The target was a DUF6630 domain-containing protein from Nocardiaceae, possibly a single domain of it. Its binding site combined acidic loops with hydrophobic patches on strands and helices.

Target sequence: MPDTQQITQALSEIVELIAPGSKPSQARLAEEIASRGIADTWAPSSALLRALYPDGPDIRAAGGLYEAGIANCDCNDTPGMIRDSLIELPACPAALNWDWLNEFDEFDESNDRWDPEELENFLWPLAARCRELGSALIILDTGSDGYGIGFVSADHIDRIVELAQIANCDLSVVHPGVETFLV

Starting nanobody, numbered sequentially along the chain: QVQLQESGGGLVQAGGSLRLTCALSERTDLINSLGWFRQPPGKEREFVASLKVENGVTHYTDSVKGRFTISRDNAENTLYLQMNSLKTEDTAVYYCAADVSLLRSSRGEYDYWGQGTQVTVSS

Predicted structure:
Amino acid sequence: MPDTQQITQALSEIVELIAPGSKPSQARLAEEIASRGIADTWAPSSALLRALYPDGPDIRAAGGLYEAGIANCDCNDTPGMIRDSLIELPACPAALNWDWLNEFDEFDESNDRWDPEELENFLWPLAARCRELGSALIILDTGSDGYGIGFVSADHIDRIVELAQIANCDLSVVHPGVETFLV
Amino acid sequence: QVQLQESGGGLVQAGGSLRLTCALSERTDLINSLGWFRQPPGKEREFVASLKVENGVTHYTDSVKGRFTISRDNAENTLYLQMNSLKTEDTAVYYCAADVSLLRSSRGEYDYWGQGTQVTVSS
């Protein structure tokens, strides 16, 4: 079983893979671990969210640098709302095309017909498009009504899966799905 | 269509151990999350433990942490719940569940459910 030092090191490496070179993200991770520990079953996931999505005045005090490595989305966010959060991330692939969203009948953000249980119908095609660009879509479950979503180099997929297991952190790689999941 | 079948329930004395088994259908590659839930007498069904298929990440409700262990075999066709140091409060019908979503609500609203197996812990 991994000890606290192994868990902490794995979380730090996850942060480095998602937000390479970000000293502020590493500092927030260390502060969260020091203040709250990692003993609670959701503590590793919460620490990653805090590290990669800072809330409060610092995210808005953008003296030229946006420092979020991951978007923080609500479980009811529509595909359009999720896209709007993702396009602000530095790791969002610049070539990523969003025109395929016009094929969702419920794409309008004001439309109350979007069913959050259909989230995978949005995530799977998105993940496939990310892979075409050498990127991978990642999802962070924090055990709450929200979740983290972001990007990592496709070269790091196996390492992300391994590190998540070491840390017991509910960070998943979204694999391009096949339509059979939806039957 | 994922099908789930629990076994291993029964009567056990407080302080004892019991191992629940859940057999899953051959379509386990469609599943991202596996879980155990329980329904105590006269109460709503509640979350016990979960496991992510890809990376093995586990979660436990506080009342069972350190006593219960969720696991699966390498073939991913069987889910287990090892229950140690059982208490009378653990008496419930236990259900295994499987979900295609990468995310879960705090209530664990899973897509597929087994029929349940009774666990009774006597004093």
């Amino acid at each position: 079983m991994p000890d606290t030092q192994q868990i902490t090191q794995a979380l730090s490496e996850i942060v480095e893979l998602i937000a390479p070179g970000s000293k502020p993200s590493q500092a927030r991770l260390a502060e969260e671990i020091a203040s709250r520990g990692i003993a609670d079953t959701w503590a590793p996931s919460s620490a990653l969210l805090r590290a990669l999505y800072p809330d409060g005045p610092d995210i808005r005090a953008a003296g030229g640098l946006y420092e979020a490595g991951i978007a923080n989305c609500d479980c009811n966010d529509t595909p359009g709302m999720i896209r709007d959060s993702l396009i602000e991330l530095p790791a969002c692939p610049a070539a990523l095309n969003w025109d395929w969203l016009n094929e969702f009948d419920e794409f309008d953000e004001s439309n109350d017909r979007w069913d959050p249980e259909e989230l995978e119908n949005f995530l799977w095609p998105l993940a496939a498009r990310c892979r075409e660009l050498g990127s991978a879509l990642i999802i962070l479950d924090t055990g709450s009504d929200g979740y983290g979503i972001g990007f990592v180099s496709a070269d790091h997929i196996d390492r992300i899966v391994e590190l998540a297991q070491i840390a017991n952190c509910d960070l998943s790689v979204v694999h391009p799905g096949v339509e059979t999941f939806l039957v | 269509q994922v099908q789930l079948q629990e076994s291993g329930g029964g009567l056990v004395q407080a302080g004892g151990s019991l191992r629940l088994t859940c057999a899953l259908s051959e379509r386990t590659d469609l599943i991202n999350s596996l879980g155990w839930f329980r329904q105590p007498p006269g109460k709503e069904r509640e979350f016990v433990a979960s496991l992510k298929v890809e990376n093995g990440v586990t979660h436990y409700t506080d009342s069972v942490k350190g006593r219960f262990t969720i696991s699966r075999d390498n073939a991913e066709n069987t889910l287990y719940l090892q229950m140690n140091s059982l208490k009378t409060e653990d008496t419930a019908v236990y259900y295994c569940a499987a979900d295609v979503s990468l995310l879960r609500s705090s209530r664990g609203e899973y897509d597929y459910w087994g029929q349940g197996t009774q666990v009774t812990v006597s004093s």

The nanobody's CDR2 lay across target T41, W42 and the stretch from V161 to H175, while CDR3 reached E120, I139, D141 and Y147. All structures and binding effects described here were computed, and none was measured. Edited residues belong to the binder, and their contact partners to the target.

The first step was L30→R/L103→I. L30 in CDR1 had rested on F181, and L103 in CDR3 on I139, D141 and Y147. Predicted binding was reduced. The binder shifted, with R30 against W124 and I103 against L119 and Y147. Placing a charge among aromatic side chains may have been the cost.

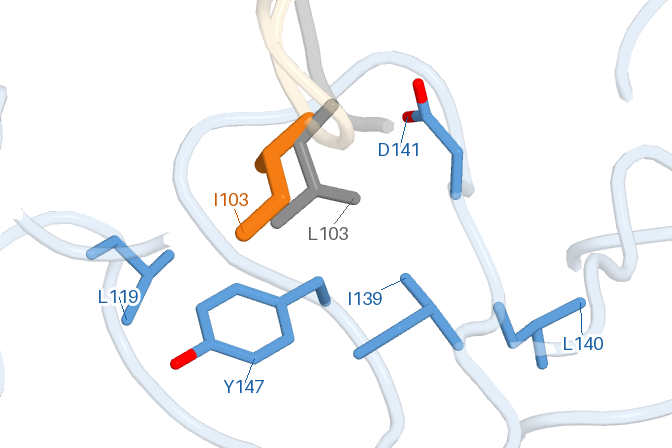
L103→I near I139, D141 and Y147, with the old side chain gray, the new one orange and target residues blue. Here and below, any dashes link polar atoms that lie close in one sampled model; the text counts only contacts that most of the models share.

Next came E54→Q/L103→I, again on the starting design. E54 in CDR2 had touched V161 and hydrogen-bonded to H175, and L103 had covered the I139 patch. Predicted binding improved, making this the best design so far. I103 retained leucine's partners, while Q54 kept the H175 bond and added one to the V173 backbone. An amide can donate hydrogen bonds where a carboxylate cannot, which probably helped. Since both steps shared I103, the earlier loss likely came from R30.

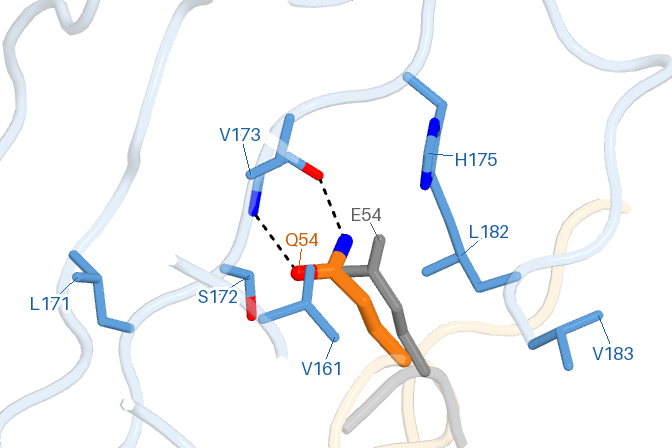
E54→Q beside V161, S172, V173 and H175.

In T28→V/H59→S, T28 had no lasting contact, whereas H59 in CDR2 had leaned on T41 and W42 and bonded to D170. The variant was expected to be a much weaker binder. V28 remained out of contact, and S59 only grazed T41 and W42. Serine was probably too short to span the gap to D170.

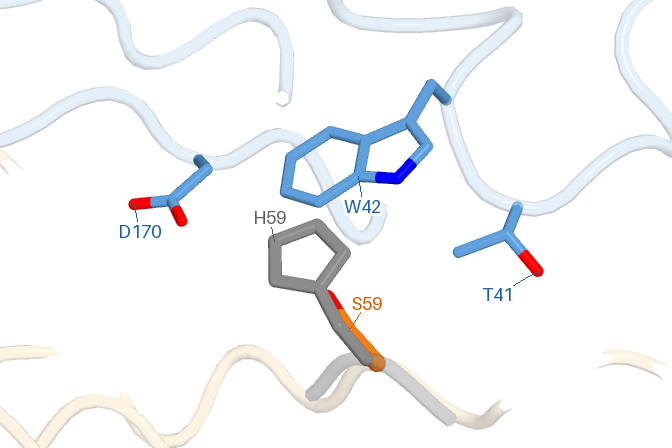
H59→S beside T41, W42 and D170.

D29→E/I103→R changed an aspartate that brushed V178 and F181, and the isoleucine on I139, D141 and Y147. Predicted binding fell. E29 stayed peripheral, while R103 left I139 and D141, lay against L119 and Y147, and bonded to the P116 backbone. New polar contacts from its neighbours apparently did not repay the lost packing.

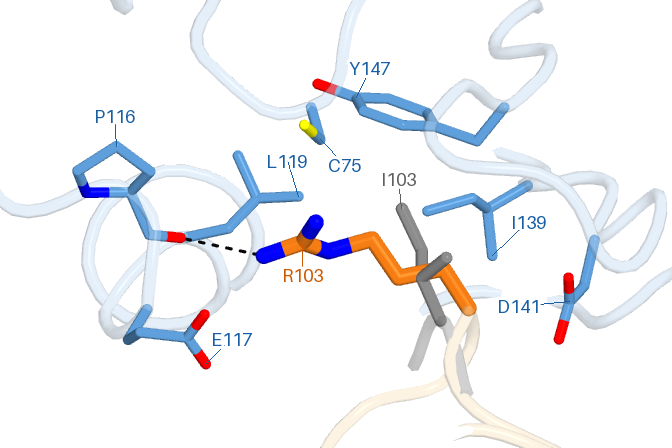
I103→R among P116, L119, I139 and Y147.

The step V53→I/Q54→Y enlarged a valine that skimmed V183 and replaced the glutamine bonded to V173 and H175. Predicted binding dropped sharply. The binder could not be placed reliably, so its contacts offered no explanation, though crowding in CDR2 was plausible.

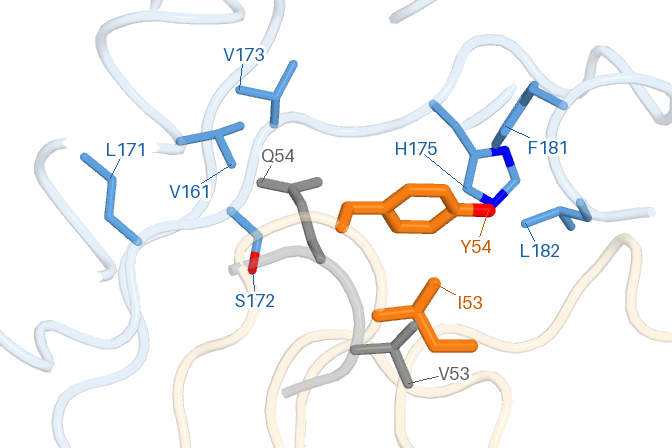
Q54→Y and V53→I near V161, V173 and H175.

S106→N/E109→D altered two CDR3 residues that had no steady partners. This was expected to be a stronger binder, and it became the best design so far. N106 settled against W42 and G143 and hydrogen-bonded to the G143 backbone. D109 sat near the similarly charged E117, so the asparagine seemed the likelier source of the gain.

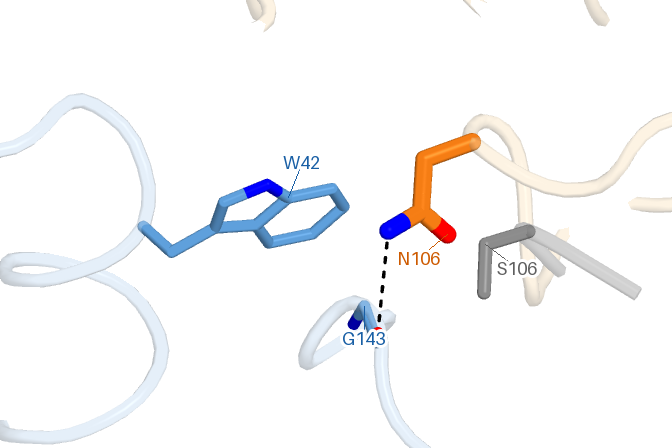
S106→N beside W42 and G143.

D109→N/Y112→F neutralized the aspartate near E117 and changed a tyrosine outside the interface. Predicted binding was essentially unchanged, and the edits were not kept. N109 hardly met E117 and F112 had no partner, suggesting that the repulsion had cost little.

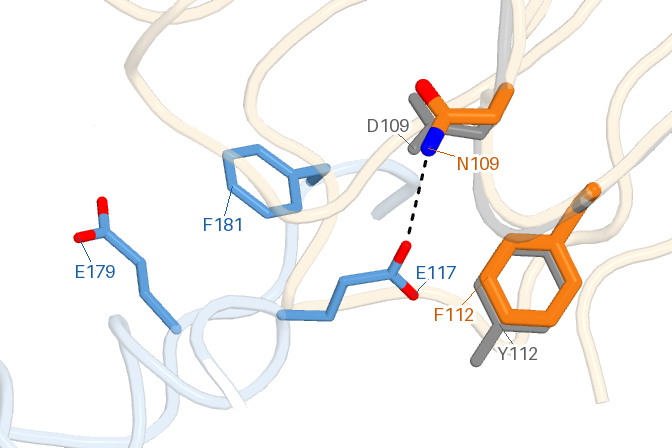
D109→N and Y112→F, shown with E117, E179 and F181.

H59→L/I103→N replaced the histidine bonded to T41 and D170 and the isoleucine lying on L119, I139, D141 and Y147. Predicted binding was greatly reduced. No dependable binding orientation emerged. A polar anchor had become hydrophobic and a hydrophobic anchor polar, and either could have been responsible.

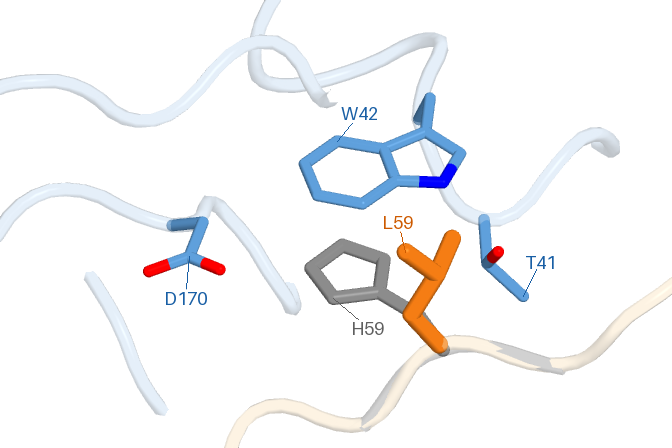
H59→L near T41, W42 and D170, with the variant laid onto the earlier design's pose.

With S101→K/R107→G, CDR3 gave up a serine that grazed E120 and an arginine that formed a salt bridge with E117. Predicted binding improved, and this became the best design so far. K101 only brushed E117 and E120, and G107 had no steady partner, so the contacts did not explain the gain. Lysine may have suited the acidic surroundings, or glycine may have eased the loop's shape.

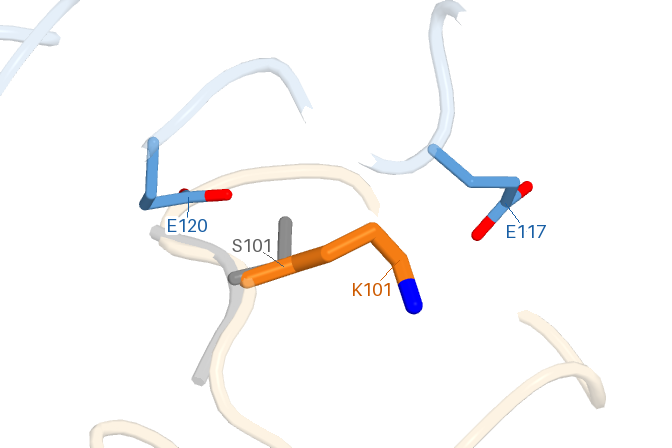
S101→K near E117 and E120.

N55→H/H59→I followed. N55 had touched A164 and bonded to the L171 backbone, while H59 had bonded to T41 and D170. The result was expected to be a weaker binder. H55 kept the L171 bond and added one to S172, but I59 merely rested on T41 and W42. Losing the histidine's hydrogen bonds at 59 was the more likely cause.

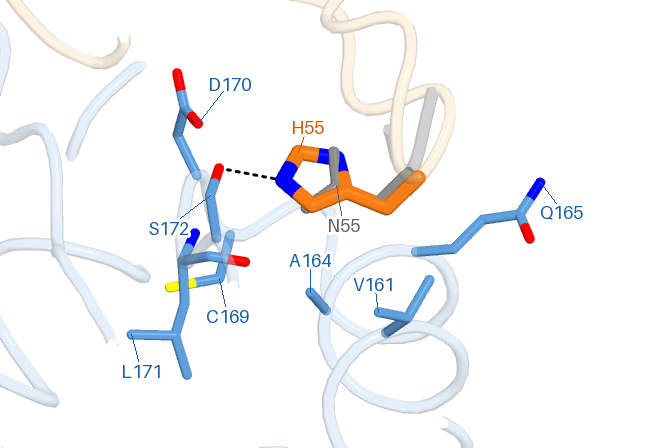
N55→H among V161, A164, L171 and S172.

Q54→A/S105→I removed the glutamine bonded to V173 and H175, along with a serine that held D141 through both backbone and side chain. Predicted binding fell steeply. The binder moved, leaving A54 faintly touching Q165 and I105 against C75 and P116. Neither side chain could hydrogen-bond, which probably loosened both loops.

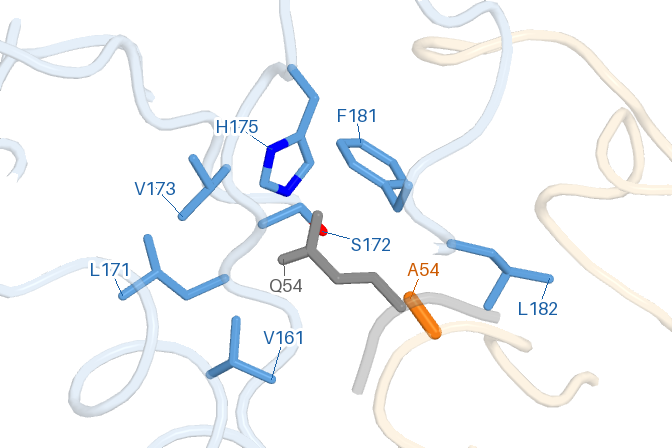
Q54→A near V161, V173 and H175.

In L30→M/I103→N, L30 had by then been resting on W124, and I103 on L119, I139, D141 and Y147. A much weaker binder was predicted. M30 extended its reach to V178 and F181, but N103 kept only I139 and Y147, and Q54 lost its H175 bond. As with the earlier N103 variant, a small amide seemed ill suited to this largely hydrophobic patch.

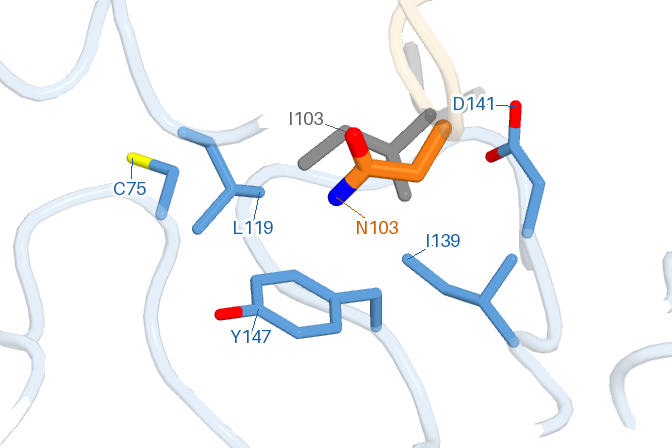
I103→N among L119, I139, D141 and Y147.

K52→L/Q54→D replaced a lysine that formed salt bridges with D141 and D170, and the glutamine bonded to V173 and H175. Predicted binding was strongly reduced. L52 simply lay against D170, while D54 held H175 but lost the V173 backbone. Removing a positive charge and adding a negative one probably suited this acidic surface poorly.

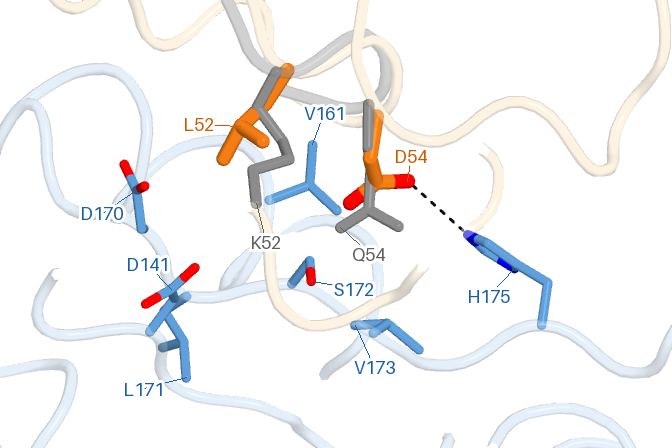
Q54→D and K52→L near D141, D170, V173 and H175.

H59→Y/N106→Y put tyrosines in place of two residues touching W42, the first bonded to T41 and D170 and the second to G143. The design was expected to bind far more weakly. In a shifted complex, Y59 kept the D170 bond but not the one to T41, and Y106 moved to C75, P116 and E117. The larger rings may not have fitted together around W42.

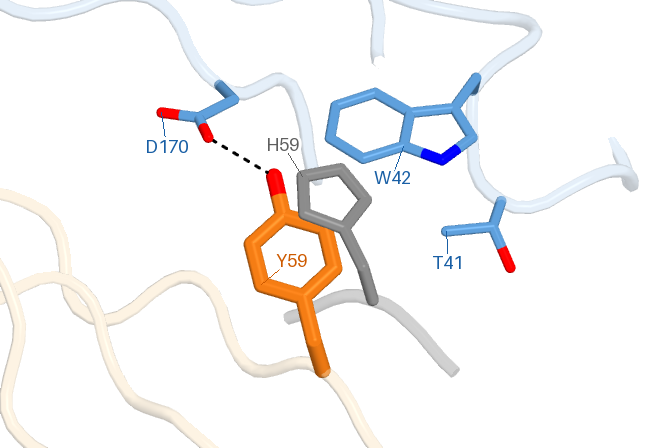
H59→Y beside T41, W42 and D170.

N55→I/R104→H changed the asparagine bonded to the L171 backbone and an arginine whose own backbone bonded to D141. Predicted binding declined greatly. H104 preserved its backbone bond. I55 touched V161, A164 and D170 but could not bond to L171, and T58 and H59 also lost hydrogen bonds. N55 may have helped align CDR2, although losing the arginine's charge could also have mattered.

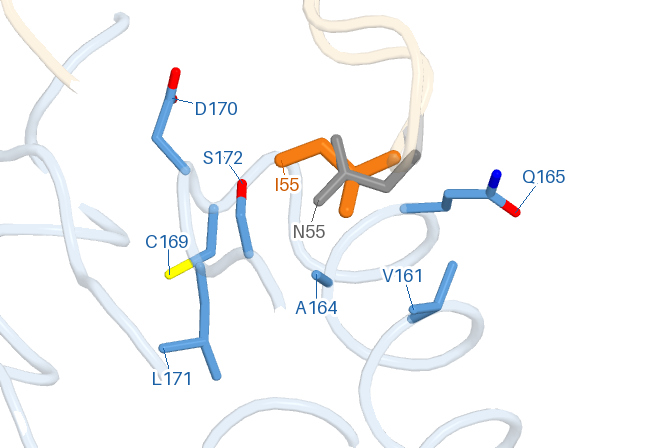
N55→I among V161, A164, D170 and L171.

Q54→L/N106→Y exchanged the amides bonded to V173 and H175 and to G143, respectively. This was expected to be a much weaker binder. L54 only skimmed the glutamine's partners, Y106 found no steady contact, and the shifted binder lost the K52 salt bridge to D141. Similar bulk at 54 apparently could not stand in for hydrogen bonding, though Y106 may have shared the blame.

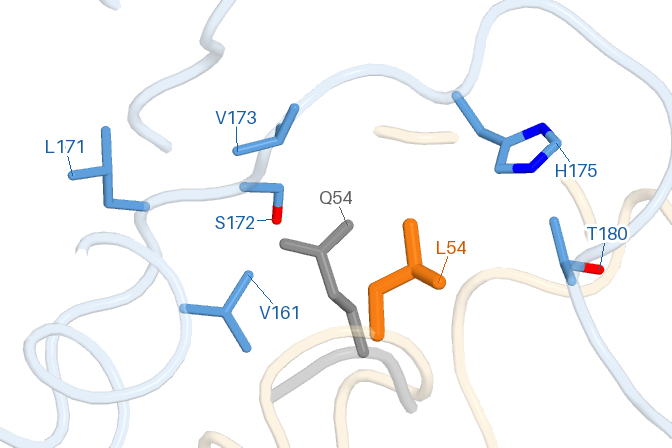
Q54→L near V161, V173 and H175.

In K101→Y/L102→P, K101 had lightly touched E117 and E120, while L102 had lain on E120, I139 and V174 and bonded to E120 through its backbone. Predicted binding suffered a large reduction. Both new residues found hydrophobic partners, including W124, but the binder shifted and R104 and S105 lost their bonds to D141. Proline lacks a backbone NH and restricts loop shape, which could explain the disruption.

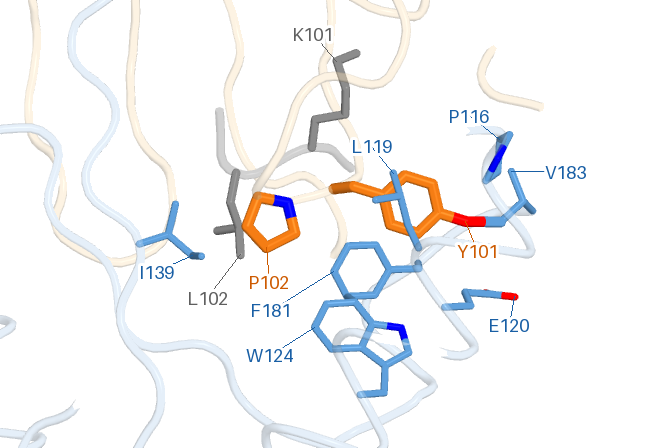
L102→P and K101→Y near L119, E120, W124 and I139.

Q54→S/N106→Y again replaced the glutamine bonded to V173 and H175 and the asparagine on W42 and G143. Predicted binding was far lower. The binder shifted, S54 scarcely reached V161 and S172, and Y106 touched W42 and G143 without the hydrogen bond. Serine was probably too short, but the two effects could not be separated.

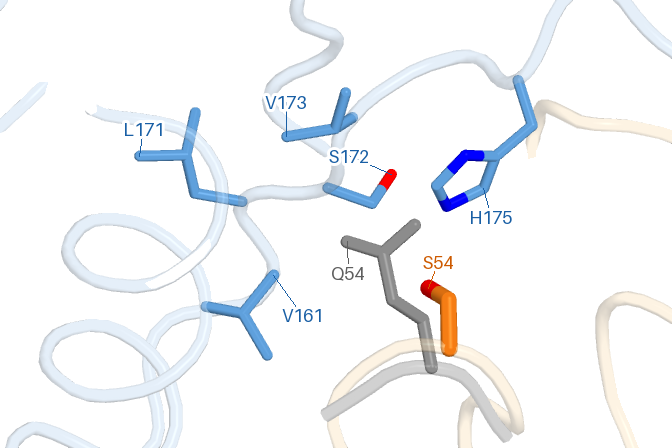
Q54→S near V161, S172, V173 and H175.

The best design overall carried E54→Q/S101→K/L103→I/S106→N/R107→G/E109→D. It was expected to be a much stronger binder than the start, and its interface was modelled with confidence.

Final sequence: QVQLQESGGGLVQAGGSLRLTCALSERTDLINSLGWFRQPPGKEREFVASLKVQNGVTHYTDSVKGRFTISRDNAENTLYLQMNSLKTEDTAVYYCAADVKLIRSNGGDYDYWGQGTQVTVSS

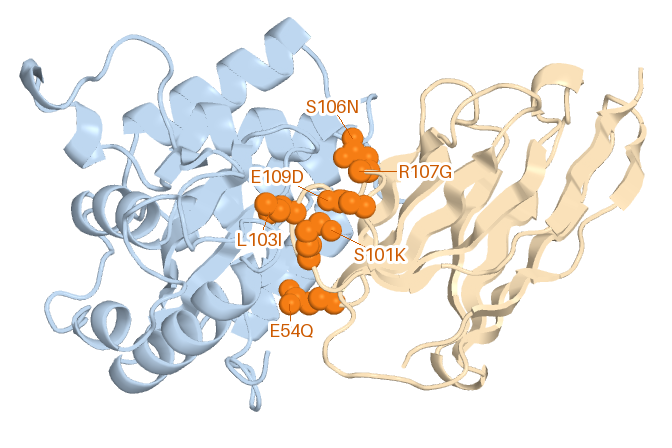
The whole final complex, with the target pale blue, the binder pale orange and side chains that differ from the start as orange spheres.

The edits came in pairs, so preferences at single positions remained inferences. In CDR2, the predictions favored a positive K52 between target D141 and D170, a long neutral amide at 54 reaching V173 and H175, and a hydrogen-bonding side chain at 55 for the L171 backbone. They also favored histidine at 59, bridging T41 and D170 beside W42. In CDR3, they favored aliphatic residues at 102 and 103 over the I139 and Y147 patch, a small hydroxyl at 105 for D141, and asparagine at 106 for G143. K101 and G107 were favored together for unclear reasons, while 109 and 112 appeared tolerant.

The predictions argued against replacing the polar anchors with hydrophobic or bulky residues, shortening 54 or 59, placing arginine at 30 or a polar residue at 103, and putting proline at 102. Extra packing did not appear to make up for lost hydrogen bonds to this target's backbone and acidic side chains.